A binder at this site has to cover a largely helical surface where greasy side chains sit among polar and charged ones. Burying the greasy groups is favorable, but any polar group stripped of its water needs a new partner. The target is an IS3 family transposase from Pseudomonadota, and the binder is a 77-residue minibinder. All structures and binding outcomes here are computed, not measured.

Target sequence: MVAPNQVWTTDITYVWTLESWFYVAVVIDLFSRQVVGLAIAGHMRTALCVKALQMAFWQRKPAHDLLHHSDRGSQYASHEYRGHLSVMRMKQSISRKGNCWDKSPTERFFRGLKFEQLSYEKLRAKKQAKLSIIGYLTFCNGKRTHSKLGCQLPLEFERVFYRKTA

Starting binder: DEIKKIAEYMRKAAKKYGINLSEEEIEQSAEIVYNMIKQNQPLIESVLPDDDEDAMKNFLARLLLYFLYYNFYRRRQ

Predicted complex (target, then binder):
């Protein structure tokens, strides 16, 4: 049986707005499926991933030998990032080439975020996108479930809702 | 006091979207939303400046949208 703060998965995505692109890094605890680390920046350098990792580490103060899992992104393979993992006493796992984790917790979180928020709000500015991200994250973390239902809204409700707000 | 503010925003949101809530439902829901916010305070603070009232209102509006949909709109379907 798995307990919290034994395995974390992490990834980066980008978000498009009419103002600009920006990047979101998350750290998710596999047991609870909660987002425990978050960072947002206009770049996708290793520092973005480190910031999300540091938030998760200070929030959860995990025991040694936590398994940190990521895809093959250059940020997670970098000397800088691996140095942070070493100081934090974490073990690193990286997805193998050609082994796609399209159903991973990070992918499900990003898919829900992009489908629900980005599809229906027609984001014009980074500030609006950031508010959408944190609102979605707060609800998903607070609603934590063992179900696969997620936090998606049906298209009919969202169309009516956004028409009234427009 | 914060719970009271959340309840006020919830009344406005429910009225705006045609969701009828009793005062008891509003009060209970405001406490739940307050706890959601407190459980996620570090992540919220990483995005929201403490003194940006407009950003806080927009964040809360989005959080309440998800909350109302999941807990009240879906149950009536």
């Amino acid at each position: 049986m798995v307990a919290p703060n034994q395995v974390w998965t992490t990834d980066i995505t980008y978000v498009w707005t009419l103002e600009s692109w920006f990047y979101v890094a998350v750290v998710i605890d596999l047991f609870s499926r909660q987002v425990v680390g978050l960072a947002i920046a206009g770049h996708m350098r290793t520092a973005l991933c480190v910031k999300a990792l540091q938030m998760a580490f200070w929030q959860r103060k995990p025991a040694h030998d936590l398994l940190h899992h990521s895809d093959r992104g250059s940020q997670y393979a970098s000397h800088e990032y691996r140095g942070h993992l070493s100081v934090m006493r974490m073990k690193q796992s990286i997805s193998r080439k050609g082994n796609c984790w399209d159903k991973s917790p990070t992918e499900r979180f990003f898919r829900g975020l992009k489908f629900e928020q980005l599809s229906y709000e027609k984001l014009r500015a980074k500030k609006q996108a950031k508010l959408s991200i944190i609102g979605y994250l707060t609800f998903c973390n607070g609603k934590r479930t063992h179900s696969k239902l997620g936090c998606q809204l049906p298209l009919e409700f969202e169309r009516v809702f956004y028409r009234k707000t427009a | 006091d914060e719970i009271k503010k959340i309840a006020e925003y919830m009344r406005k949101a429910a009225k705006k979207y045609g969701i009828n809530l009793s005062e008891e439902e509003i009060e209970q829901s405001a406490e739940i939303v307050y706890n959601m916010i407190k459980q996620n305070q570090p992540l919220i603070e990483s995005v929201l400046p403490d003194d940006d009232e407009d950003a806080m209102k927009n964040f809360l509006a989005r959080l309440l949208l998800y909350f109302l949909y999941y807990n009240f709109y879906r149950r009536r379907q």

Substitutions are always in the binder, and target residues are marked as such. Each step modifies the running best, initially the starting binder.

## Step 1: L43D/Y66W

L43, on binder helix 2, nestles among target V35, L38, M55 and L137. Y66, on helix 3, hydrogen-bonds to target Q117 and lies against G135, Y136 and F139. Next to the running best, the variant is predicted to bind far worse. No reliable pose emerges. Burying aspartate among hydrophobic groups is probably costly, though the bulkier tryptophan may contribute.

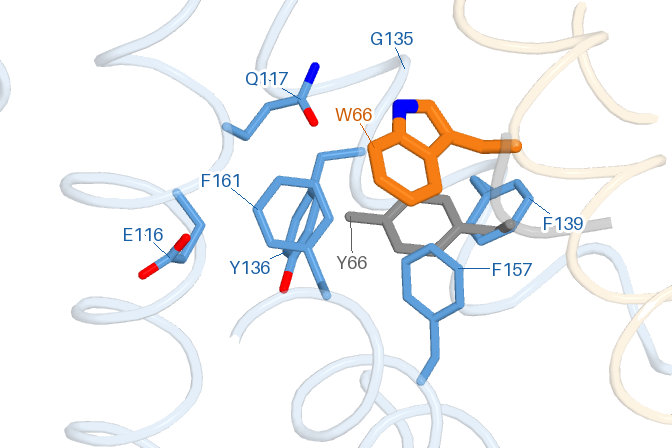
Y66W near target Q117, Y136 and F139, with the old side chain gray, the new one orange and target residues blue. Here and below, any dashes link polar atoms that lie close in one sampled model; a bond that most other predictions lack is treated as absent in the text.

## Step 2: D52L/F59W

Binder loop residue D52 forms a salt bridge with target K127, while F59, on helix 3, covers target I134, G135 and T138. With both substitutions in place, predicted binding falls. L52 finds no lasting partner. W59 hydrogen-bonds to the backbone of target I134 but leaves G135. The lost charge pair or the oversized ring could be responsible.

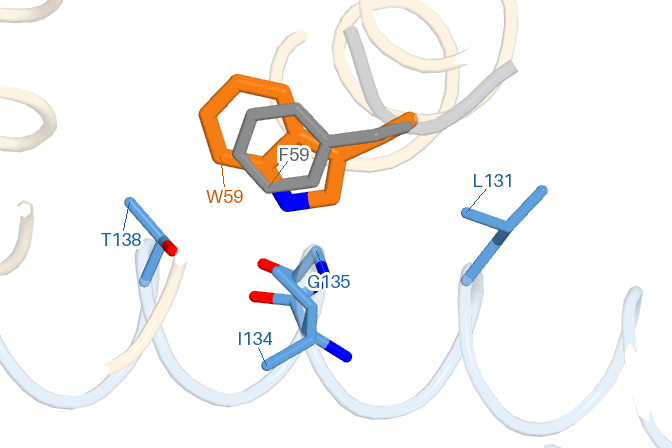
F59W beside target I134, G135 and T138.

## Step 3: M36T/N40I

On binder helix 2, M36 rests against target F139 and G142, and N40 touches target T138 and hydrogen-bonds to N141. The computed result is much weaker binding, without a dependable pose. Threonine lacks methionine's reach, isoleucine cannot supply the hydrogen bond, and both are branched near the backbone, which suits helices poorly. Any of these could matter.

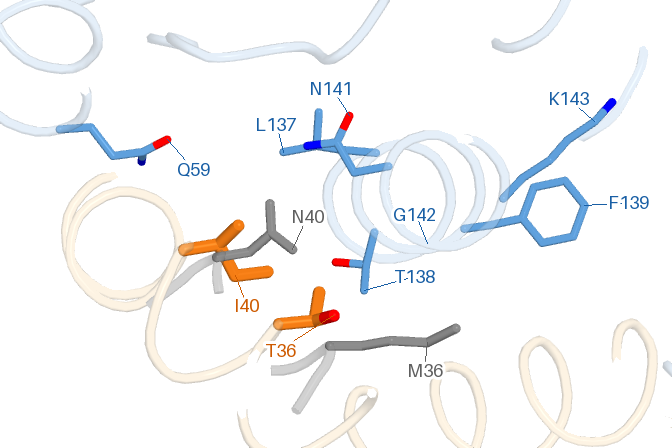
M36T/N40I near target T138, F139, N141 and G142.

## Step 4: Y17H/I44M

Y17, on binder helix 1, leans on target K164, and I44, on helix 2, meets target I134. Per the model, this pair impairs recognition of the target. H17 has no steady contact, although M44 still reaches I134. Elsewhere, binder R62 loses its hydrogen bond to target S132. A smaller ring or a more flexible chain may loosen the fit.

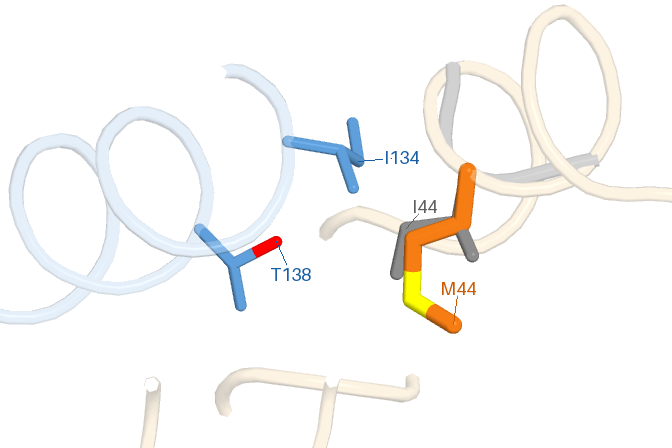
I44M beside target I134 and T138.

## Step 5: F59L/L65V

Binder F59 spans target I134, G135 and T138, while L65, also on helix 3, touches target F157 and F161. The pair is predicted to roughly preserve affinity, and the running best stays. L59 keeps only I134, and V65 loses steady contact. Apparently position 59 accepts a smaller hydrophobic group, and the contacts at 65 are dispensable.

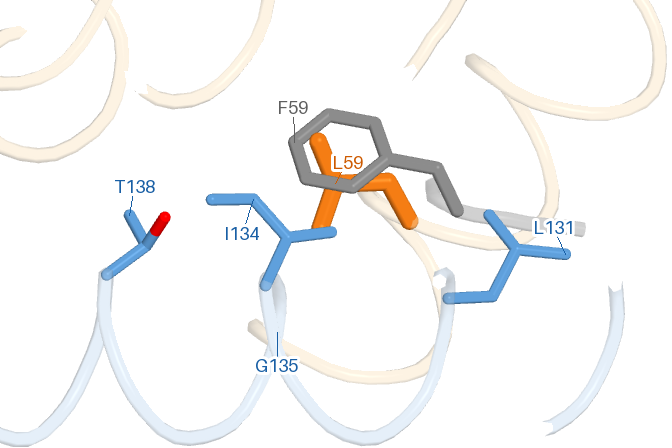
F59L beside target I134, G135 and T138.

## Step 6: L43R/Y73V

Binder L43 occupies the hydrophobic patch around target L38 and M55, whereas Y73, on helix 3, has no regular partner. Next to the running best, this variant binds far worse in the model, and no trustworthy pose appears. Since Y73 offered little contact, suspicion falls on placing arginine's charge in that patch.

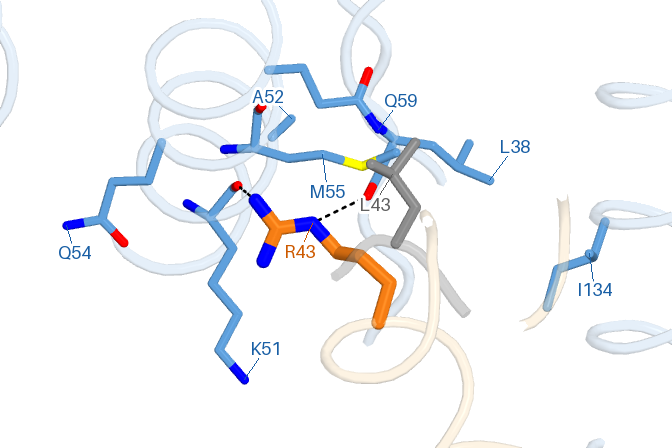
L43R near target L38, M55 and Q59.

## Step 7: K12E/Y66F

K12, on binder helix 1, makes no stable target contact, while Y66 hydrogen-bonds to target Q117 and lies against Y136 and F139. With this pair in place, predicted binding stays about level. E12 remains unengaged. F66 keeps touching all three residues without the hydrogen bond, suggesting that the ring matters more than its hydroxyl.

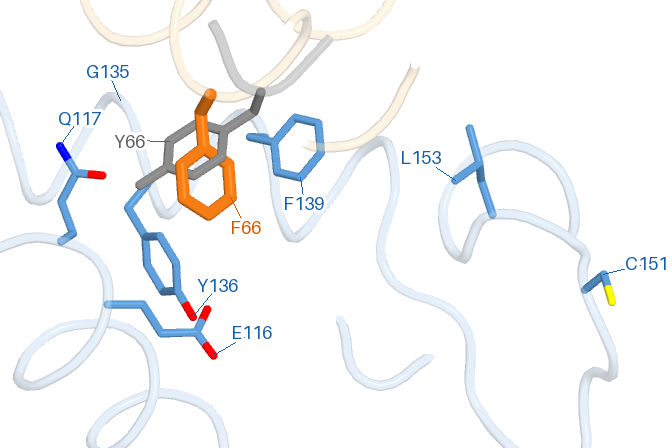
Y66F beside target Q117, Y136 and F139.

## Step 8: M36E/F59R

Binder M36 and F59 cover neighboring stretches of one target helix, at F139 and G142 and at I134, G135 and T138. Computed binding is far weaker, and the model cannot settle on a pose. Both substitutions bring charge to mostly nonpolar surface, where shedding water is probably poorly repaid. Their separate costs are unknown.

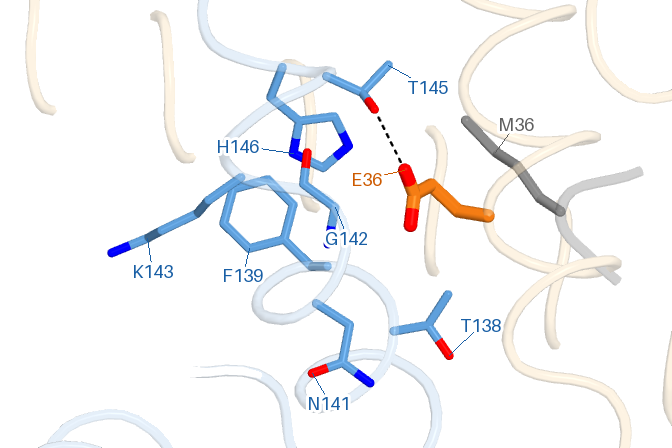
M36E near target F139, G142 and K143.

## Step 9: K16E/Y66F

K16, on binder helix 1, only grazes target K164, and Y66 again starts with its hydrogen bond to target Q117. Per the model, recognition is left essentially intact. E16 now rests against K164, and F66 meets target E116, Y136, F139 and L153. The hydroxyl again looks optional, and the charge reversal brings no evident net gain.

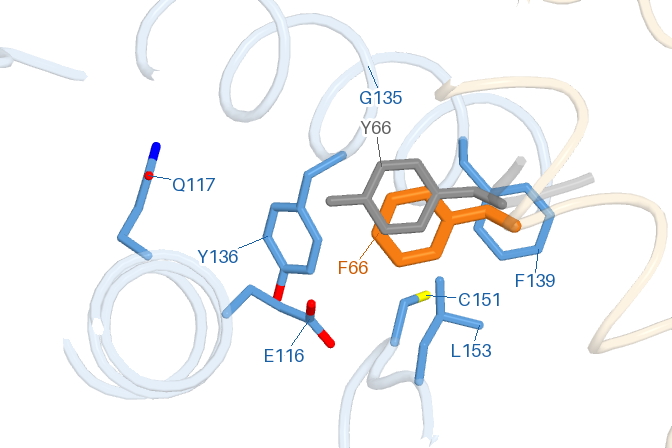
Y66F beside target E116, Y136, F139 and L153.

## Step 10: Y17F/D52N

Binder Y17 contacts target K164, and D52 pairs with target K127. Compared with the running best, the variant is predicted to have similar affinity. F17 moves to target F157 and F161, N52 merely brushes K127, and binder Y70 gains a hydrogen bond to the backbone of target Q152. The salt bridge is either a modest contributor or offset by these gains.

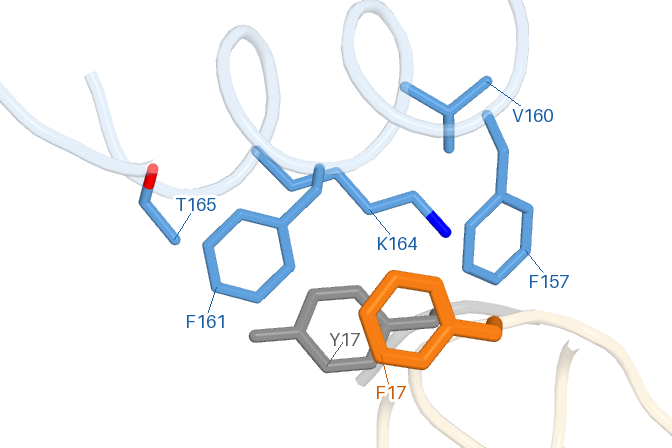
Y17F near target F157, F161 and K164.

## Step 11: V47L/Y69F

V47, on binder helix 2, touches target K130 and I134, while Y69, on helix 3, touches target L153 and F157. The variant is expected to bind about as well as the running best. The pose shifts: L47 reaches target L38, M55 and I134, but F69 disengages, and binder I44 and L48 lose contacts. Gains and losses may simply cancel.

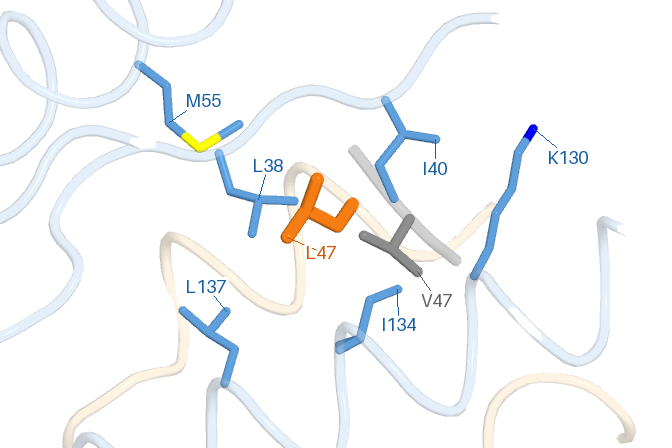
V47L near target L38, M55, K130 and I134.

## Step 12: L43K/R62P

Binder L43 sits against target L38, M55 and L137. R62, on helix 3, forms a salt bridge with target E121 and a hydrogen bond with S132. With this pair in place, predicted binding falls sharply, leaving no credible pose. Lysine brings charge to the hydrophobic patch, and proline likely disrupts the helix, so either could suffice.

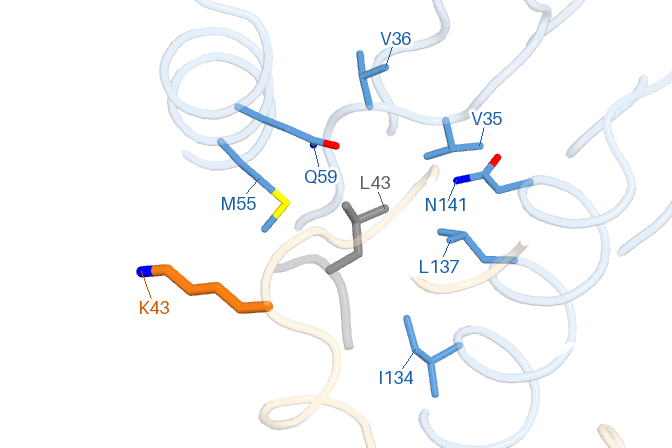
L43K, laid onto the earlier design's pose, near target V35, M55 and L137.

## Step 13: L43K/Y70L

The same binder leucine changes, now alongside Y70, which lies on helix 3 against target F139 and K143. Computed binding is again far weaker, with no convincing pose. Every charged replacement at 43 so far has accompanied a large predicted loss. That implicates charge of either sign, although none was tested alone.

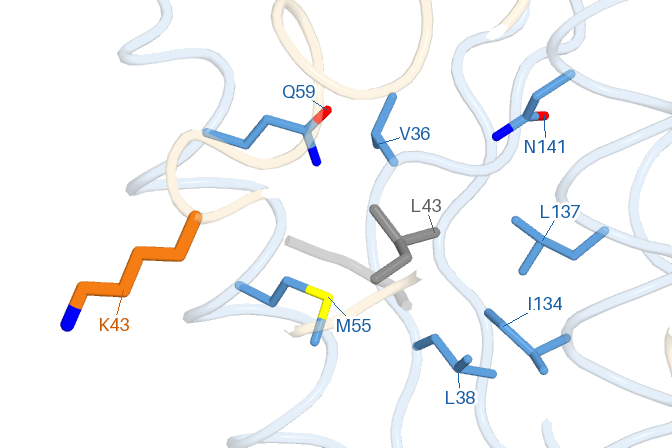
L43K, laid onto the earlier design's pose, near target L38, M55 and L137.

## Step 14: L43F/F67Y

Binder L43 contacts target V35, L38, M55 and L137, and F67, on helix 3, contacts target F139. Per the model, this pair enhances recognition, and it becomes the running best. F43 keeps leucine's partners and adds target V36, G37 and Q59. Y67 stays on F139, while binder Y66 gains a hydrogen bond to target E116. Fuller coverage by an uncharged group at 43 plausibly helps, but Y67 may share the credit.

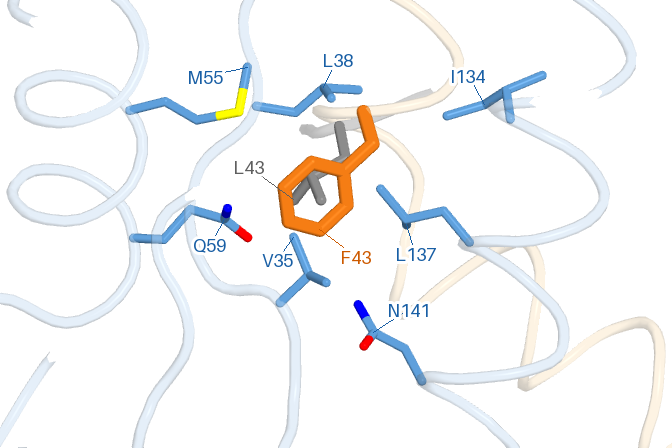
L43F among target V35, L38, M55, Q59 and L137.

## Step 15: F59P/N71G

Binder F59 lies over target I134, G135 and T138, while N71, also on helix 3, skims target F139. The pair is predicted to reduce affinity greatly. The pose moves, P59 touches only target L131, G71 has no steady partner, and binder D52 loses its salt bridge. Proline and glycine both tend to destabilize helices, probably compounding the loss of the ring.

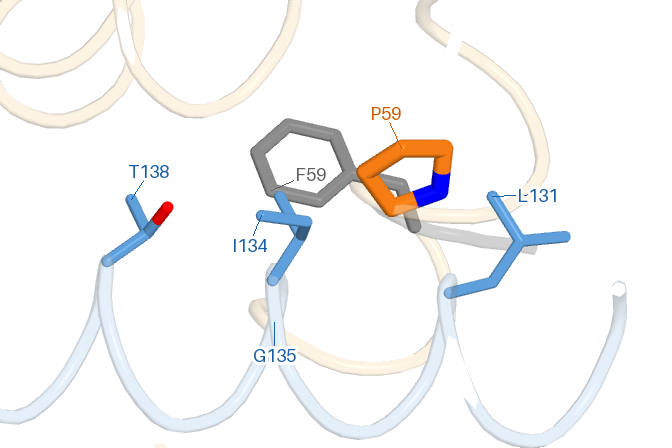
F59P near target L131, I134 and T138.

## Step 16: R62Q/Y70L

In the running best, binder R62 forms salt bridges with target E116 and E158, and Y70 touches target F139. Against that design, the variant is predicted to bind worse. Q62 makes only glancing contacts, while L70 keeps F139 and adds target L153. Losing the charge pairs is the likelier cause, since neutral glutamine cannot replace them.

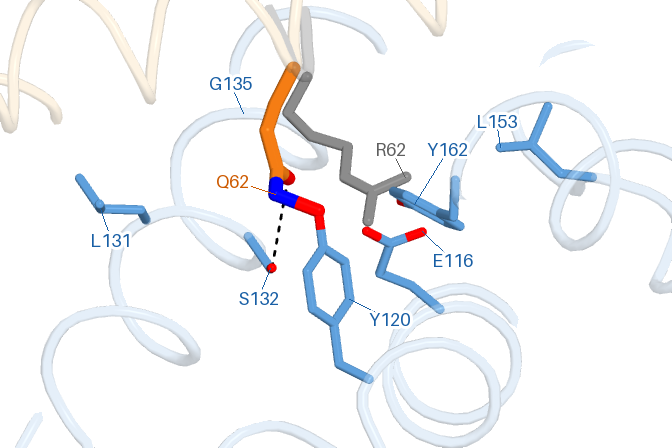
R62Q near target E116, Y120, S132 and Y162.

## Step 17: L63R/Y73K

On binder helix 3, L63 presses against target T138 and F139, while Y73 has no steady contact. With this pair in place, modelled binding falls. The pose shifts, and R63 pairs with target E121 and hydrogen-bonds to S132. K73 remains unengaged, and binder F59 slips off target I134 and G135. The new polar contacts apparently do not repay the lost hydrophobic packing.

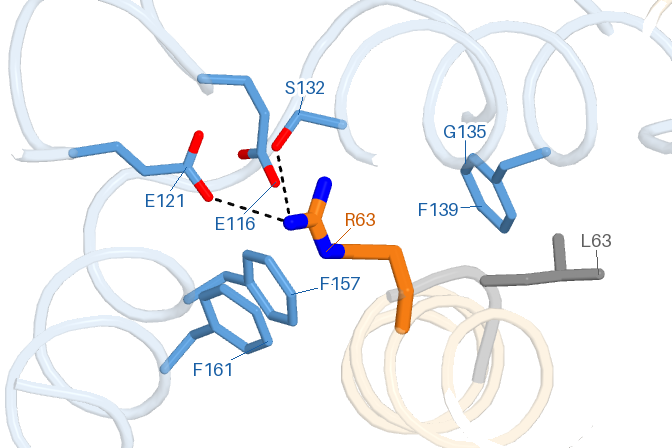
L63R near target E121, S132 and F139.

## Step 18: F43Q/L48V

Binder F43 covers the patch from target V35 to Q59 and L137, and loop residue L48 touches target L131. Computed binding is tighter, and this pair is carried forward. Q43 stays against target L38, M55 and L137 while hydrogen-bonding to Q59 and the backbone of V35. V48 only brushes target L131 and I134. The patch thus seems to accept a neutral polar group whose tip finds partners, though V48's share is not isolated.

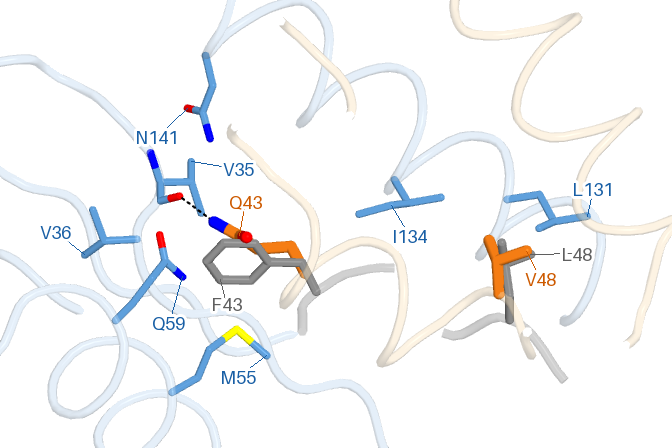
F43Q/L48V near target V35, M55, Q59, L131 and I134.

## What the target wants

The best design overall comes from step 18 and carries L43Q/L48V/F67Y relative to the start. It is predicted to bind far better than the starting binder, with a confidently modelled interface.

Final binder: DEIKKIAEYMRKAAKKYGINLSEEEIEQSAEIVYNMIKQNQPQIESVVPDDDEDAMKNFLARLLLYYLYYNFYRRRQ

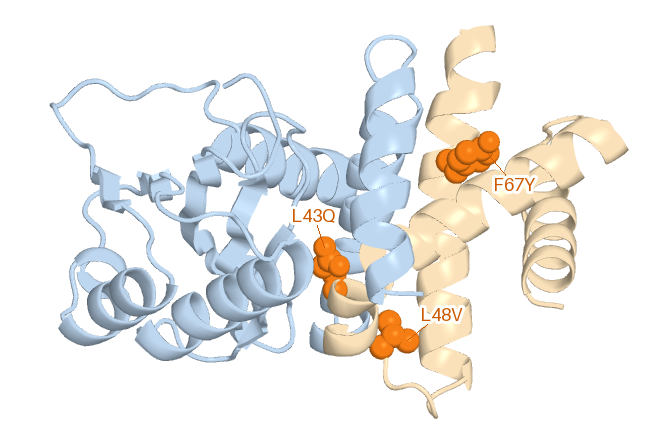
The final complex, with the target pale blue, the binder pale orange and side chains that differ from the start as orange spheres.

The predictions favor hydrophobic coverage of the target helix from I134 to G142, supplied by binder M36, I44, V47, F59, L63 and the rings at 66, 67 and 70. Phenylalanine or leucine serves at 59, and tyrosine or phenylalanine at 66. Binder position 43 favors an uncharged side chain, with glutamine in the best design combining packing and hydrogen bonds.

Among the binder's polar residues, the predictions support keeping N40 opposite target N141 and, more tentatively, R62, whose partners vary and which has no steady contact in the final model. The salt bridge from binder D52 looks less critical. They disfavor charge at binder positions 36, 43, 59 and 63, proline within helix 3, and possibly tryptophan at 59 or 66. Because every step pairs two substitutions, these single-position preferences remain inferences.